Recognition of a Cu-Zn superoxide dismutase by a minibinder

A proline in a surface loop marks this site on the Cu-Zn superoxide dismutase of Pseudomonadota, offering a nonpolar ring among glycines and polar side chains. A 65-residue minibinder meets these loops with its strands and turns. All structures and binding outcomes here are computational predictions, not laboratory measurements.

Target sequence: MKQLAIGLAVLGLMAGCASNTGSTARTADSAMAASAVLAPKSGSTVQGSVKLVQQGDNRVAMAVDISGLPANGMFGFHVHEKGDCSSPDGNSAGGHFNPTGQQHGDPRSGAHHAGDIPMLQSDANGKAVGSIVLSGVTLTPGPTSLVGHALIVHAGKDDYKTQPTGNSGGRIACGVIVAN

Starting binder: QEYKKKLVEETKDYKLFLVKDDGIYYFMVYDKNKKKYILEVEVYSEEEIKKKEEKVKALIKILQQ

Co-folded model of the target and the binder:
């Protein structure tokens, strides 16, 4: 009945009913993972990869491996609303991902965009390699899901205060977050 | 330069800014009582600025009631 939008009608369709064994385990996708491949923007040499893993409710572990940065620097790093890295300047990705309507801030404390991330630090070789845990976001479906949005590295520091981007400057790398 | 911020309108409780940041225009509404921004509206083209401004000003009128 309720399943009988089953306009298929034909098939031992309801046979599946009896197979609900462990089917609830289907919700036991214990960890969802995603990744982004960052490509240079605005004529930069910045590129790399980001791996993301769901950690319980509303937490995402993020591991970055980014190279081609200016050495010994600090760079704004954010999830942007549109999963569109097609423009040469990265502006096709739009502004920060902000489904909760909060102002830009330090994601470790206080009000911030869901897309706000602690800024990247590069070493003497122009590499940023490390990991962090983001709160208030998911890889599972929902209003704060990061999947399908773009990660962007900015040319300047994020001051965590200037609205709406922390005065982080132009976009030097972009990649769409794709579910694995 | 890249970052520019202009006060467009001020009411008793709110300030409306037009911000150009990183090549993108935003309308930003600051709540003077809460001392924080409560609205951020992205504008992708200069052609759309006036239309968006009218919408945000109308919202401020409602909030100010």
């Amino acid at each position: 009945m309720k399943q009988l939008a089953i306009g298929l009608a034909v098939l031992g369709l309801m046979a599946g009913c009896a197979s609900n064994t462990g089917s609830t385990a289907r919700t036991a996708d214990s960890a969802m993972a995603a990744s982004a491949v960052l490509a240079p923007k605005s004529g930069s040499t910045v590129q790399g990869s980001v791996k993301l893993v769901q950690q319980g409710d509303n937490r995402v572990a993020m591991a970055v491996d980014i190279s081609g940065l200016p050495a010994n620097g600090m760079f704004g790093f954010h999830v942007h609303e549109k999963g569109d890295c097609s423009s040469p300047d990265g502006n096709s990705a739009g502004g920060h991902f902000n489904p909760t309507g909060q102002q830009h801030g330090d994601p470790r404390s206080g009000a911030h965009h869901a897309g706000d991330i602690p800024m990247l630090q590069s070493d003497a070789n122009g590499k940023a390699v490390g990991s962090i845990v983001l709160s208030g976001v998911t890889l599972t479906p929902g209003p704060t899901s990061l999947v399908g949005h773009a990660l962007i590295v900015h040319a300047g520091k994020d001051d965590y205060k200037t609205q709406p981007t922390g005065n982080s400057g132009g976009r030097i790398a972009c990649g769409v977050i794709v579910a694995n | 330069q890249e970052y520019k911020k202009k006060l467009v309108e001020e009411t008793k409780d709110y300030k409306l800014f037009l911000v150009k940041d990183d090549g993108i225009y935003y309308f930003m509404v600051y709540d003077k009582n809460k001392k924080k921004y409560i609205l951020e509206v992205e504008v992708y083209s200069e052609e759309e600025i006036k239309k968006k401004e009218e919408k945000v000003k109308a919202l401020i009128k409602i909030l100010q009631q």

Each design is made from the reference, meaning the best binder so far, and is compared with it. Substitutions are always in the binder.

Design 1. Glu2→Ser changes a loop residue with no lasting target contact, and Met28→His changes a third-strand residue resting on target Gln163 and Pro164. This binder is predicted to underperform the reference and is set aside. It has no reliable pose. A polar imidazole may suit the proline less than methionine does, though the two substitutions are not separated.

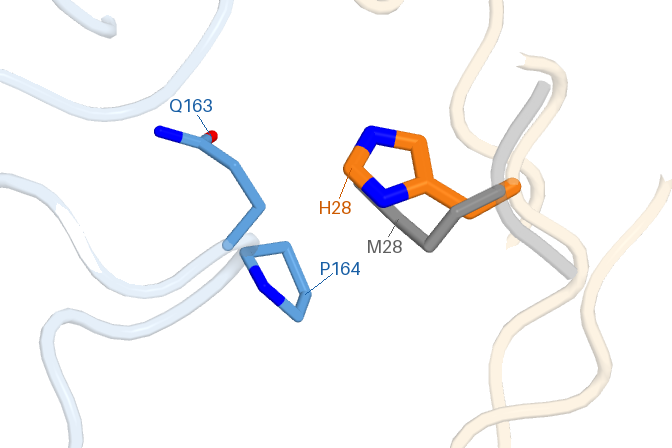
Met28→His beside target Gln163 and Pro164, with the old side chain gray, the new one orange and target residues blue. These views use one predicted model apiece and draw its polar contacts as dashes; some don't hold up in repeat predictions, and the text doesn't count them.

Design 2. Tyr3→Phe accompanies Val19→Ala. Tyr3, in a loop, lies against target Thr162 and hydrogen-bonds to the Gln163 backbone, while Val19, in the second strand, only grazes Gln163 and Pro164. The variant is expected to bind far less tightly and is dropped. Its placement is uncertain, but losing the hydroxyl plausibly removes an anchor, and alanine may leave a gap.

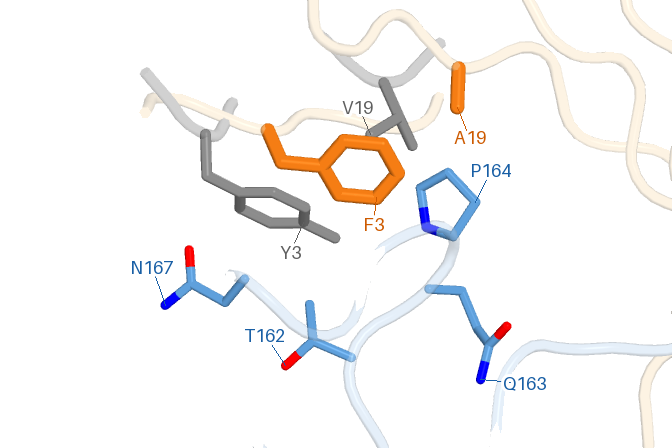
Tyr3→Phe and Val19→Ala with target Thr162, Gln163, Pro164 and Asn167.

Design 3. Met28→Gly alone removes the side chain that meets target Gln163 and Pro164. Predicted affinity sinks far below the reference, so methionine stays. No dependable pose emerges. Glycine probably both uncovers the proline and makes the strand too flexible.

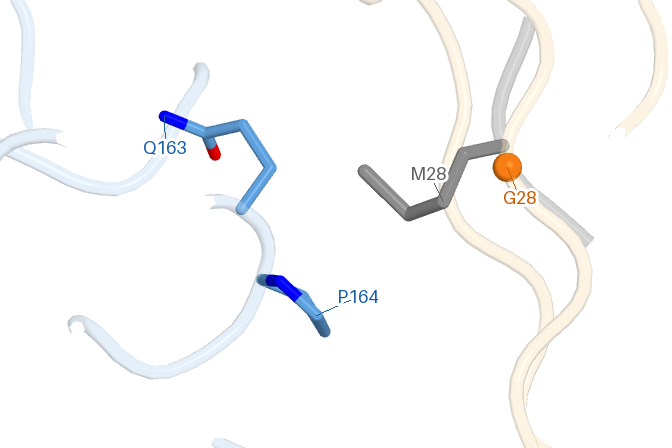
Met28→Gly with target Gln163 and Pro164.

Design 4. Ile24→Leu alters a third-strand contact with target Gly94. Glu40→Pro replaces a fourth-strand residue that hydrogen-bonds to target His113 and touches Pro164. The computed outcome is a decline in binding, and neither is kept. The pose is unresolved. Proline is the likelier cause, since it lacks both the carboxylate and the backbone NH used in strand pairing.

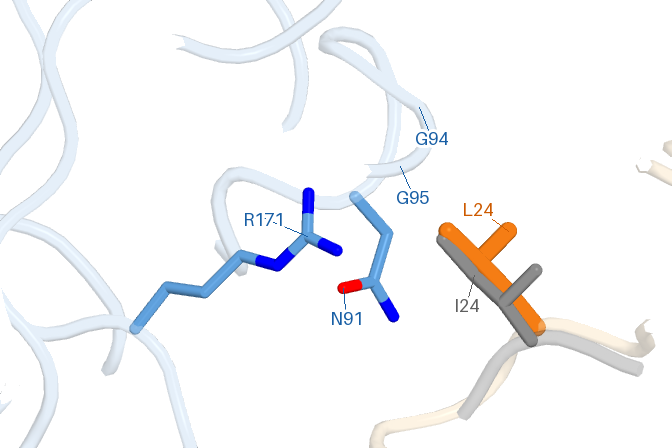
Ile24→Leu with target Asn91, Gly94, Gly95 and Arg171.

Design 5. Tyr26→Ser and Tyr37→His replace rings on the third and fourth strands. Tyr26 covers target Gly95 and Pro164, while Tyr37 lies against Gln103 and Gln163, its backbone hydrogen-bonded to Gln103. The modelled complex is likely looser, and the reference stands. No trustworthy pose shows the new contacts, but both smaller side chains offer less packing surface.

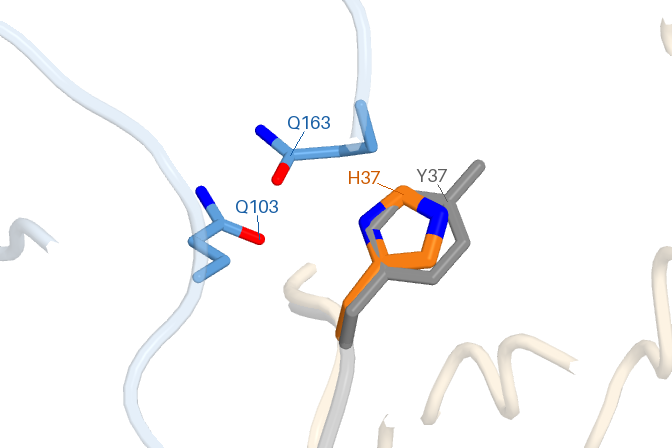
Tyr37→His with target Gln103 and Gln163.

Design 6. Asp21→Phe is paired with Tyr44→Asp. Asp21, in the second strand, touches target Pro164 and hydrogen-bonds to the side chain and backbone of Thr165. Tyr44, in a loop, rests on target Lys82 and Gly94 and hydrogen-bonds to the lysine. Given both, the binder is predicted to bind far worse, and they are discarded. It finds no clear pose, perhaps because phenylalanine cannot hydrogen-bond to the threonine and aspartate cannot replace a flat ring.

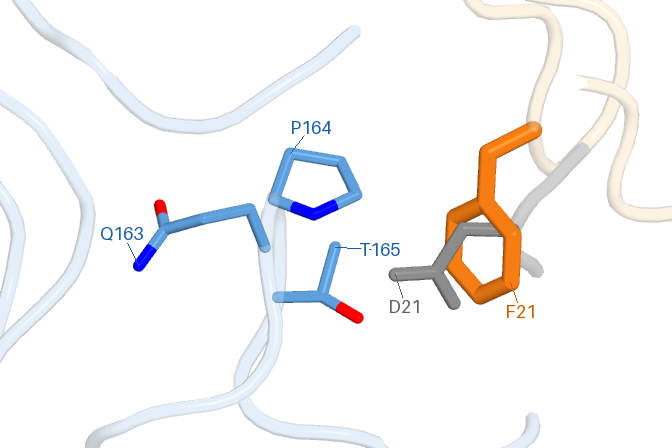
Asp21→Phe with target Gln163, Pro164 and Thr165.

Design 7. Gln1→Tyr changes the N-terminal residue, which has no persistent target contact. This binder is predicted to outperform the reference and replaces it. Tyr1 hydrogen-bonds to target Asn167 and lies against it and Gly169. The pose shifts, costing binder Asp21 its bond to the Thr165 backbone and binder Asp22 its packing on Arg171. The new aromatic contact apparently outweighs these losses.

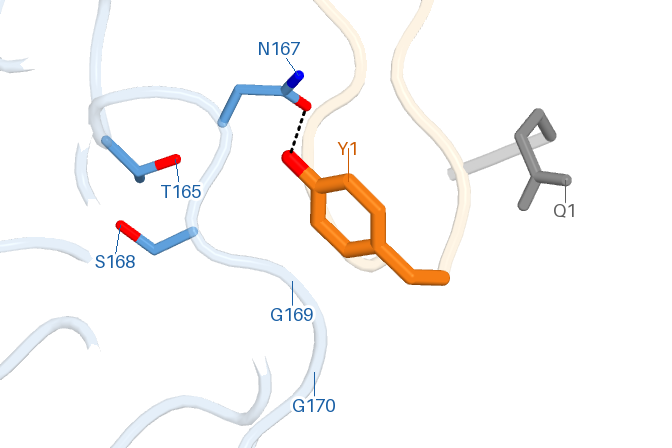
Gln1→Tyr near target Asn167, Gly169 and Gly170, with the old binder laid onto the new pose.

Design 8. Asp13→Gln removes a charge from a loop position with no regular target contact. The variant is expected to bind about as well as the reference, which is retained. Gln13 finds no steady partner either, which probably explains the indifference.

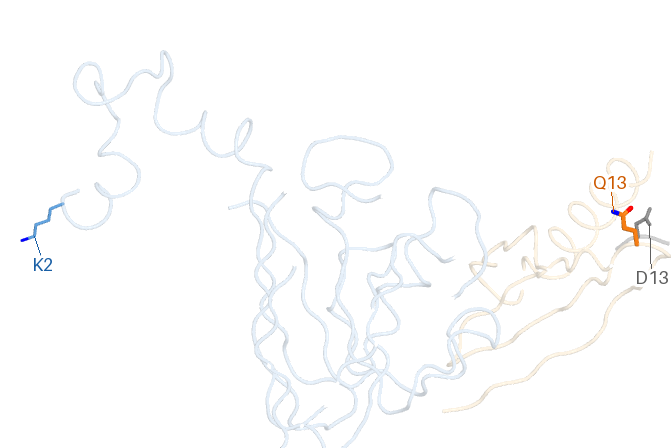
Asp13→Gln, with target Lys2 also drawn.

Design 9. Asp21→Ser, Glu42→Thr and Leu59→Ile come together. Asp21 touches target Pro164 and hydrogen-bonds to Thr165. Glu42, in the fourth strand, meets target Gly94 and bonds to the Gly95 backbone, while helical Leu59 lies outside the interface. Predicted affinity rises, making this the reference. In a shifted pose, Ser21 keeps the Thr165 bond, Thr42 just brushes Gly95, and Ile59 stays clear. Binder Tyr1 trades Asn167 for packing on Ala155 and Gly156 and a bond to the Ala155 backbone. Shorter side chains may allow a better fit, but no single substitution can be credited.

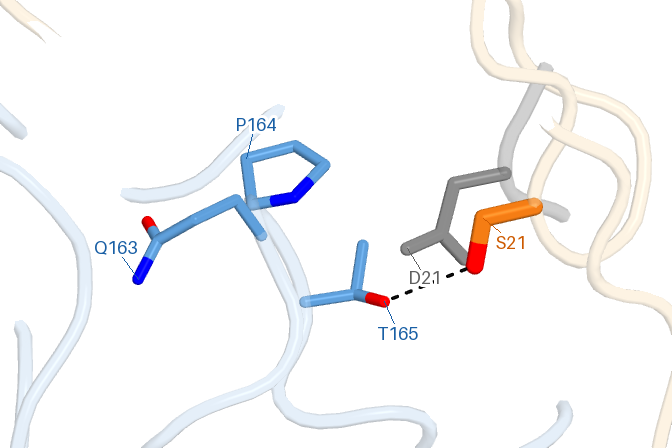
Asp21→Ser with target Gln163, Pro164 and Thr165.

Design 10. Ile24→Met and Met28→Val alter the third strand, where Ile24 now touches target Asn91 and Gly94, and Met28 touches Gln163 and Pro164. The computed outcome is an improvement, and both are carried forward. Met24 rests on Asn91, and Val28 on Pro164. Binder Tyr1 moves from Ala155 and Gly156 to Gly170, binder Tyr3 reaches Asn167, and binder Asp22 gains a salt bridge with Arg171. A compact, strand-favoring valine seems sufficient against the proline, although either substitution could supply the gain.

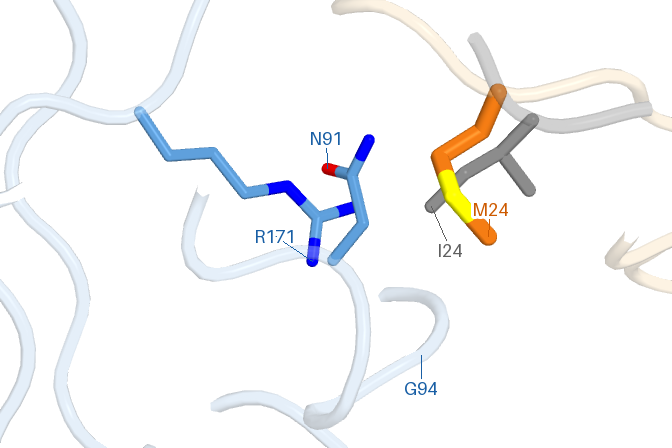
Ile24→Met with target Asn91, Gly94 and Arg171.

Design 11. Tyr3→Arg, Tyr37→Trp and Glu40→Asp are combined. Tyr3 engages target Thr162, Asn167 and the Gln163 backbone; Tyr37 engages Gln103 and Gln163; Glu40 engages His113 and Pro164. The complex is predicted to be much looser, and none is adopted. Arg3 has no stable contact, and binder Tyr1 leaves Gly170. Trp37 preserves the old contacts, while Asp40 hydrogen-bonds to target Asn98 and His113 and still touches Pro164. Losing Tyr3 is thus the most plausible cause.

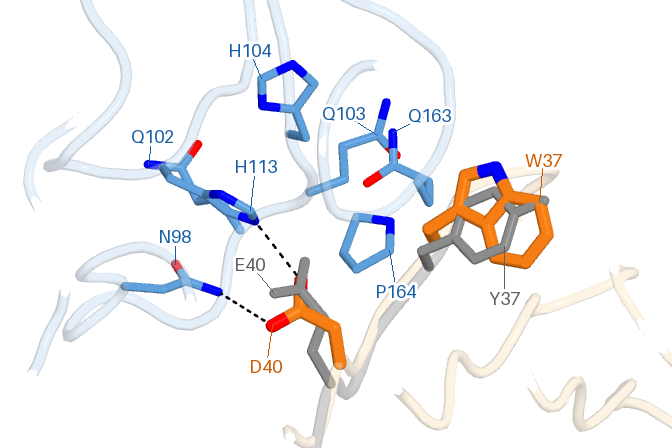
Glu40→Asp and Tyr37→Trp with target Asn98, Gln103, His113, Gln163 and Pro164.

Design 12. Tyr44→Phe removes the hydroxyl from a ring lying on target Lys82 and Gly94, and Ile62→Leu changes a helix residue outside the interface. Given these, the binder is expected to bind better, and it becomes the reference. Phe44 keeps the packing and Leu62 remains uninvolved, while binder Thr42 gains a hydrogen bond to target Glu81 and contact with Gly94. Tyr44 had already lost its bond to Lys82, so the ring probably matters more than the hydroxyl.

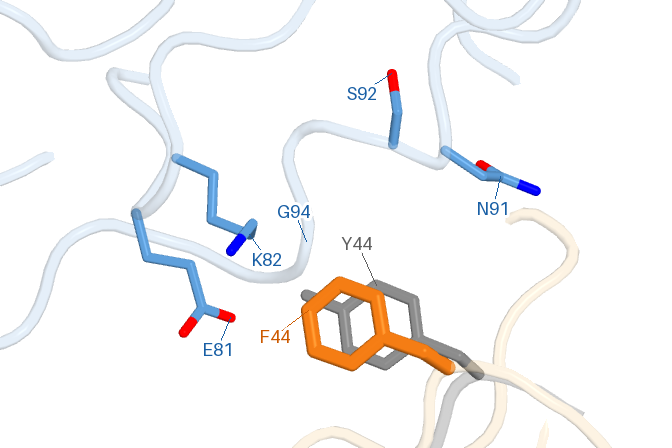
Tyr44→Phe with target Glu81, Lys82 and Gly94.

Design 13. Ser21→Asp and Ile59→Leu restore two starting residues. Ser21 hydrogen-bonds to target Thr165, whereas Ile59 has no steady target partner. This binder is predicted to underperform the reference and is not kept. Asp21 still bonds to Thr165, but neighboring Asp22 exchanges its Arg171 salt bridge for contact with target Gly169 and Gly170. Binder Gly23 loses its backbone bond to Asn91, and binder Thr42 leaves Gly94. A second carboxylate may unsettle the turn, though the helix substitution could contribute.

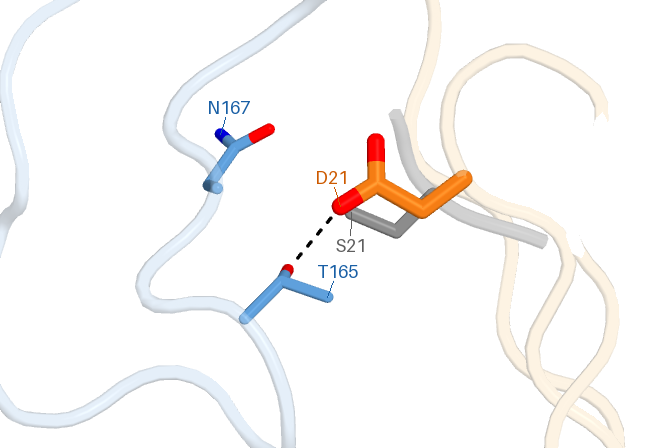
Ser21→Asp with target Thr165 and Asn167.

Design 14. Asp22→Leu, Glu40→Asp and Phe44→Trp change, respectively, the loop residue paired with target Arg171, the partner of His113 and Pro164, and the ring on Lys82 and Gly94. The variant is expected to bind far less tightly and is rejected. It cannot be placed reliably. Leucine cannot form the salt bridge, a likely cost, but the shorter acid and bulkier ring may also matter.

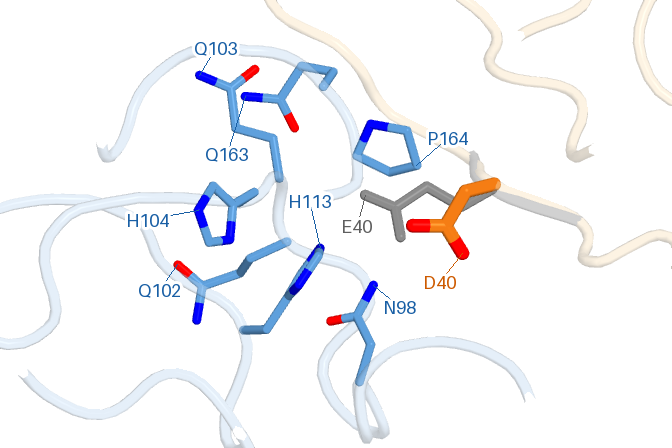
Glu40→Asp near target Asn98, His113 and Pro164, with the variant laid onto the earlier design's pose.

Design 15. Met24→Ala alone shortens a side chain that now spans target Asn91 and Gly94. Computed affinity falls far below the reference, so methionine remains. Ala24 only skims Asn91 and Arg171, and binder Thr42 loses its bond to Glu81. Bulk here apparently fills the space over the glycine and steadies nearby contacts.

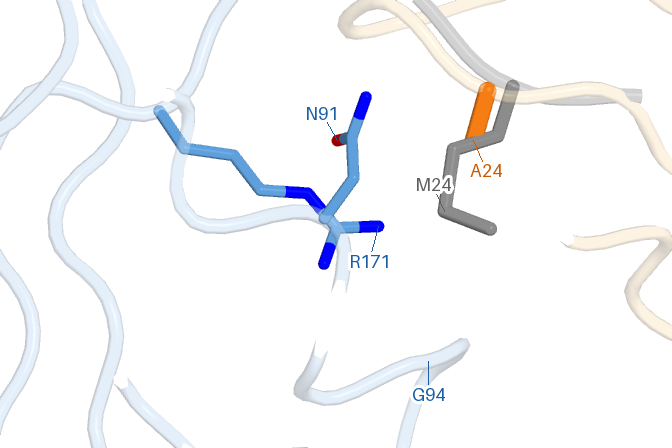
Met24→Ala with target Asn91, Gly94 and Arg171.

Design 16. Tyr1→Leu replaces the ring on target Gly170, and Met24→Arg replaces the side chain on Asn91 and Gly94. The predicted outcome is a steep decline, leaving the reference unchanged. Leu1 touches Gly169, as does binder Asp22. Arg24 still meets Asn91 but brings its positive charge close to target Arg171, and the bonds from binder Gly23 to Asn91 and binder Thr42 to Glu81 disappear. Repulsion is a likely cause, possibly compounded by losing the terminal ring.

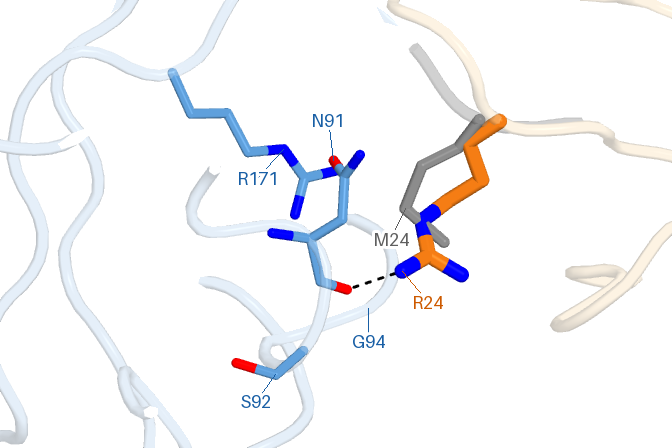
Met24→Arg with target Asn91, Ser92, Gly94 and Arg171.

The best binder overall is design 12, which has a confidently modelled interface and is predicted to bind far better than the start. It carries Gln1→Tyr, Asp21→Ser, Ile24→Met, Met28→Val, Glu42→Thr, Tyr44→Phe, Leu59→Ile and Ile62→Leu.

Final binder: YEYKKKLVEETKDYKLFLVKSDGMYYFVVYDKNKKKYILEVTVFSEEEIKKKEEKVKAIIKLLQQ

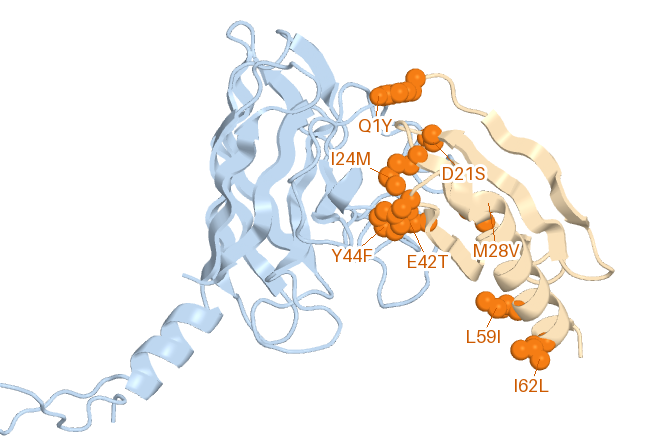
The whole final complex, with the target pale blue, the binder pale orange and side chains that differ from the start as orange spheres.

The predictions favor a binder that covers target Pro164 with nonpolar surface, here from Val19, Tyr26 and Val28, and lays substantial side chains over the target's glycines: Tyr1 on Gly170, and Met24 and Phe44 on Gly94. Single substitutions give the clearest evidence, supporting tyrosine at binder position 1 and hydrophobic bulk at 24 and 28.

Around this core, the favored polar pairings join binder Tyr3 to the target's Gln163 backbone, Ser21 to Thr165, Asp22 to Arg171, Glu40 to His113 and Thr42 to Glu81. The binder backbone also bonds to Asn91 through Gly23 and to Gln103 through Tyr37. These preferences rest on modelled contacts and combined substitutions, so they are less certain. The predictions argue most directly against stripping the side chains at binder positions 24 and 28. More tentatively, they disfavor replacing Tyr3 or Asp22, shrinking the interface rings, putting proline in the fourth strand, and placing a positive charge beside target Arg171.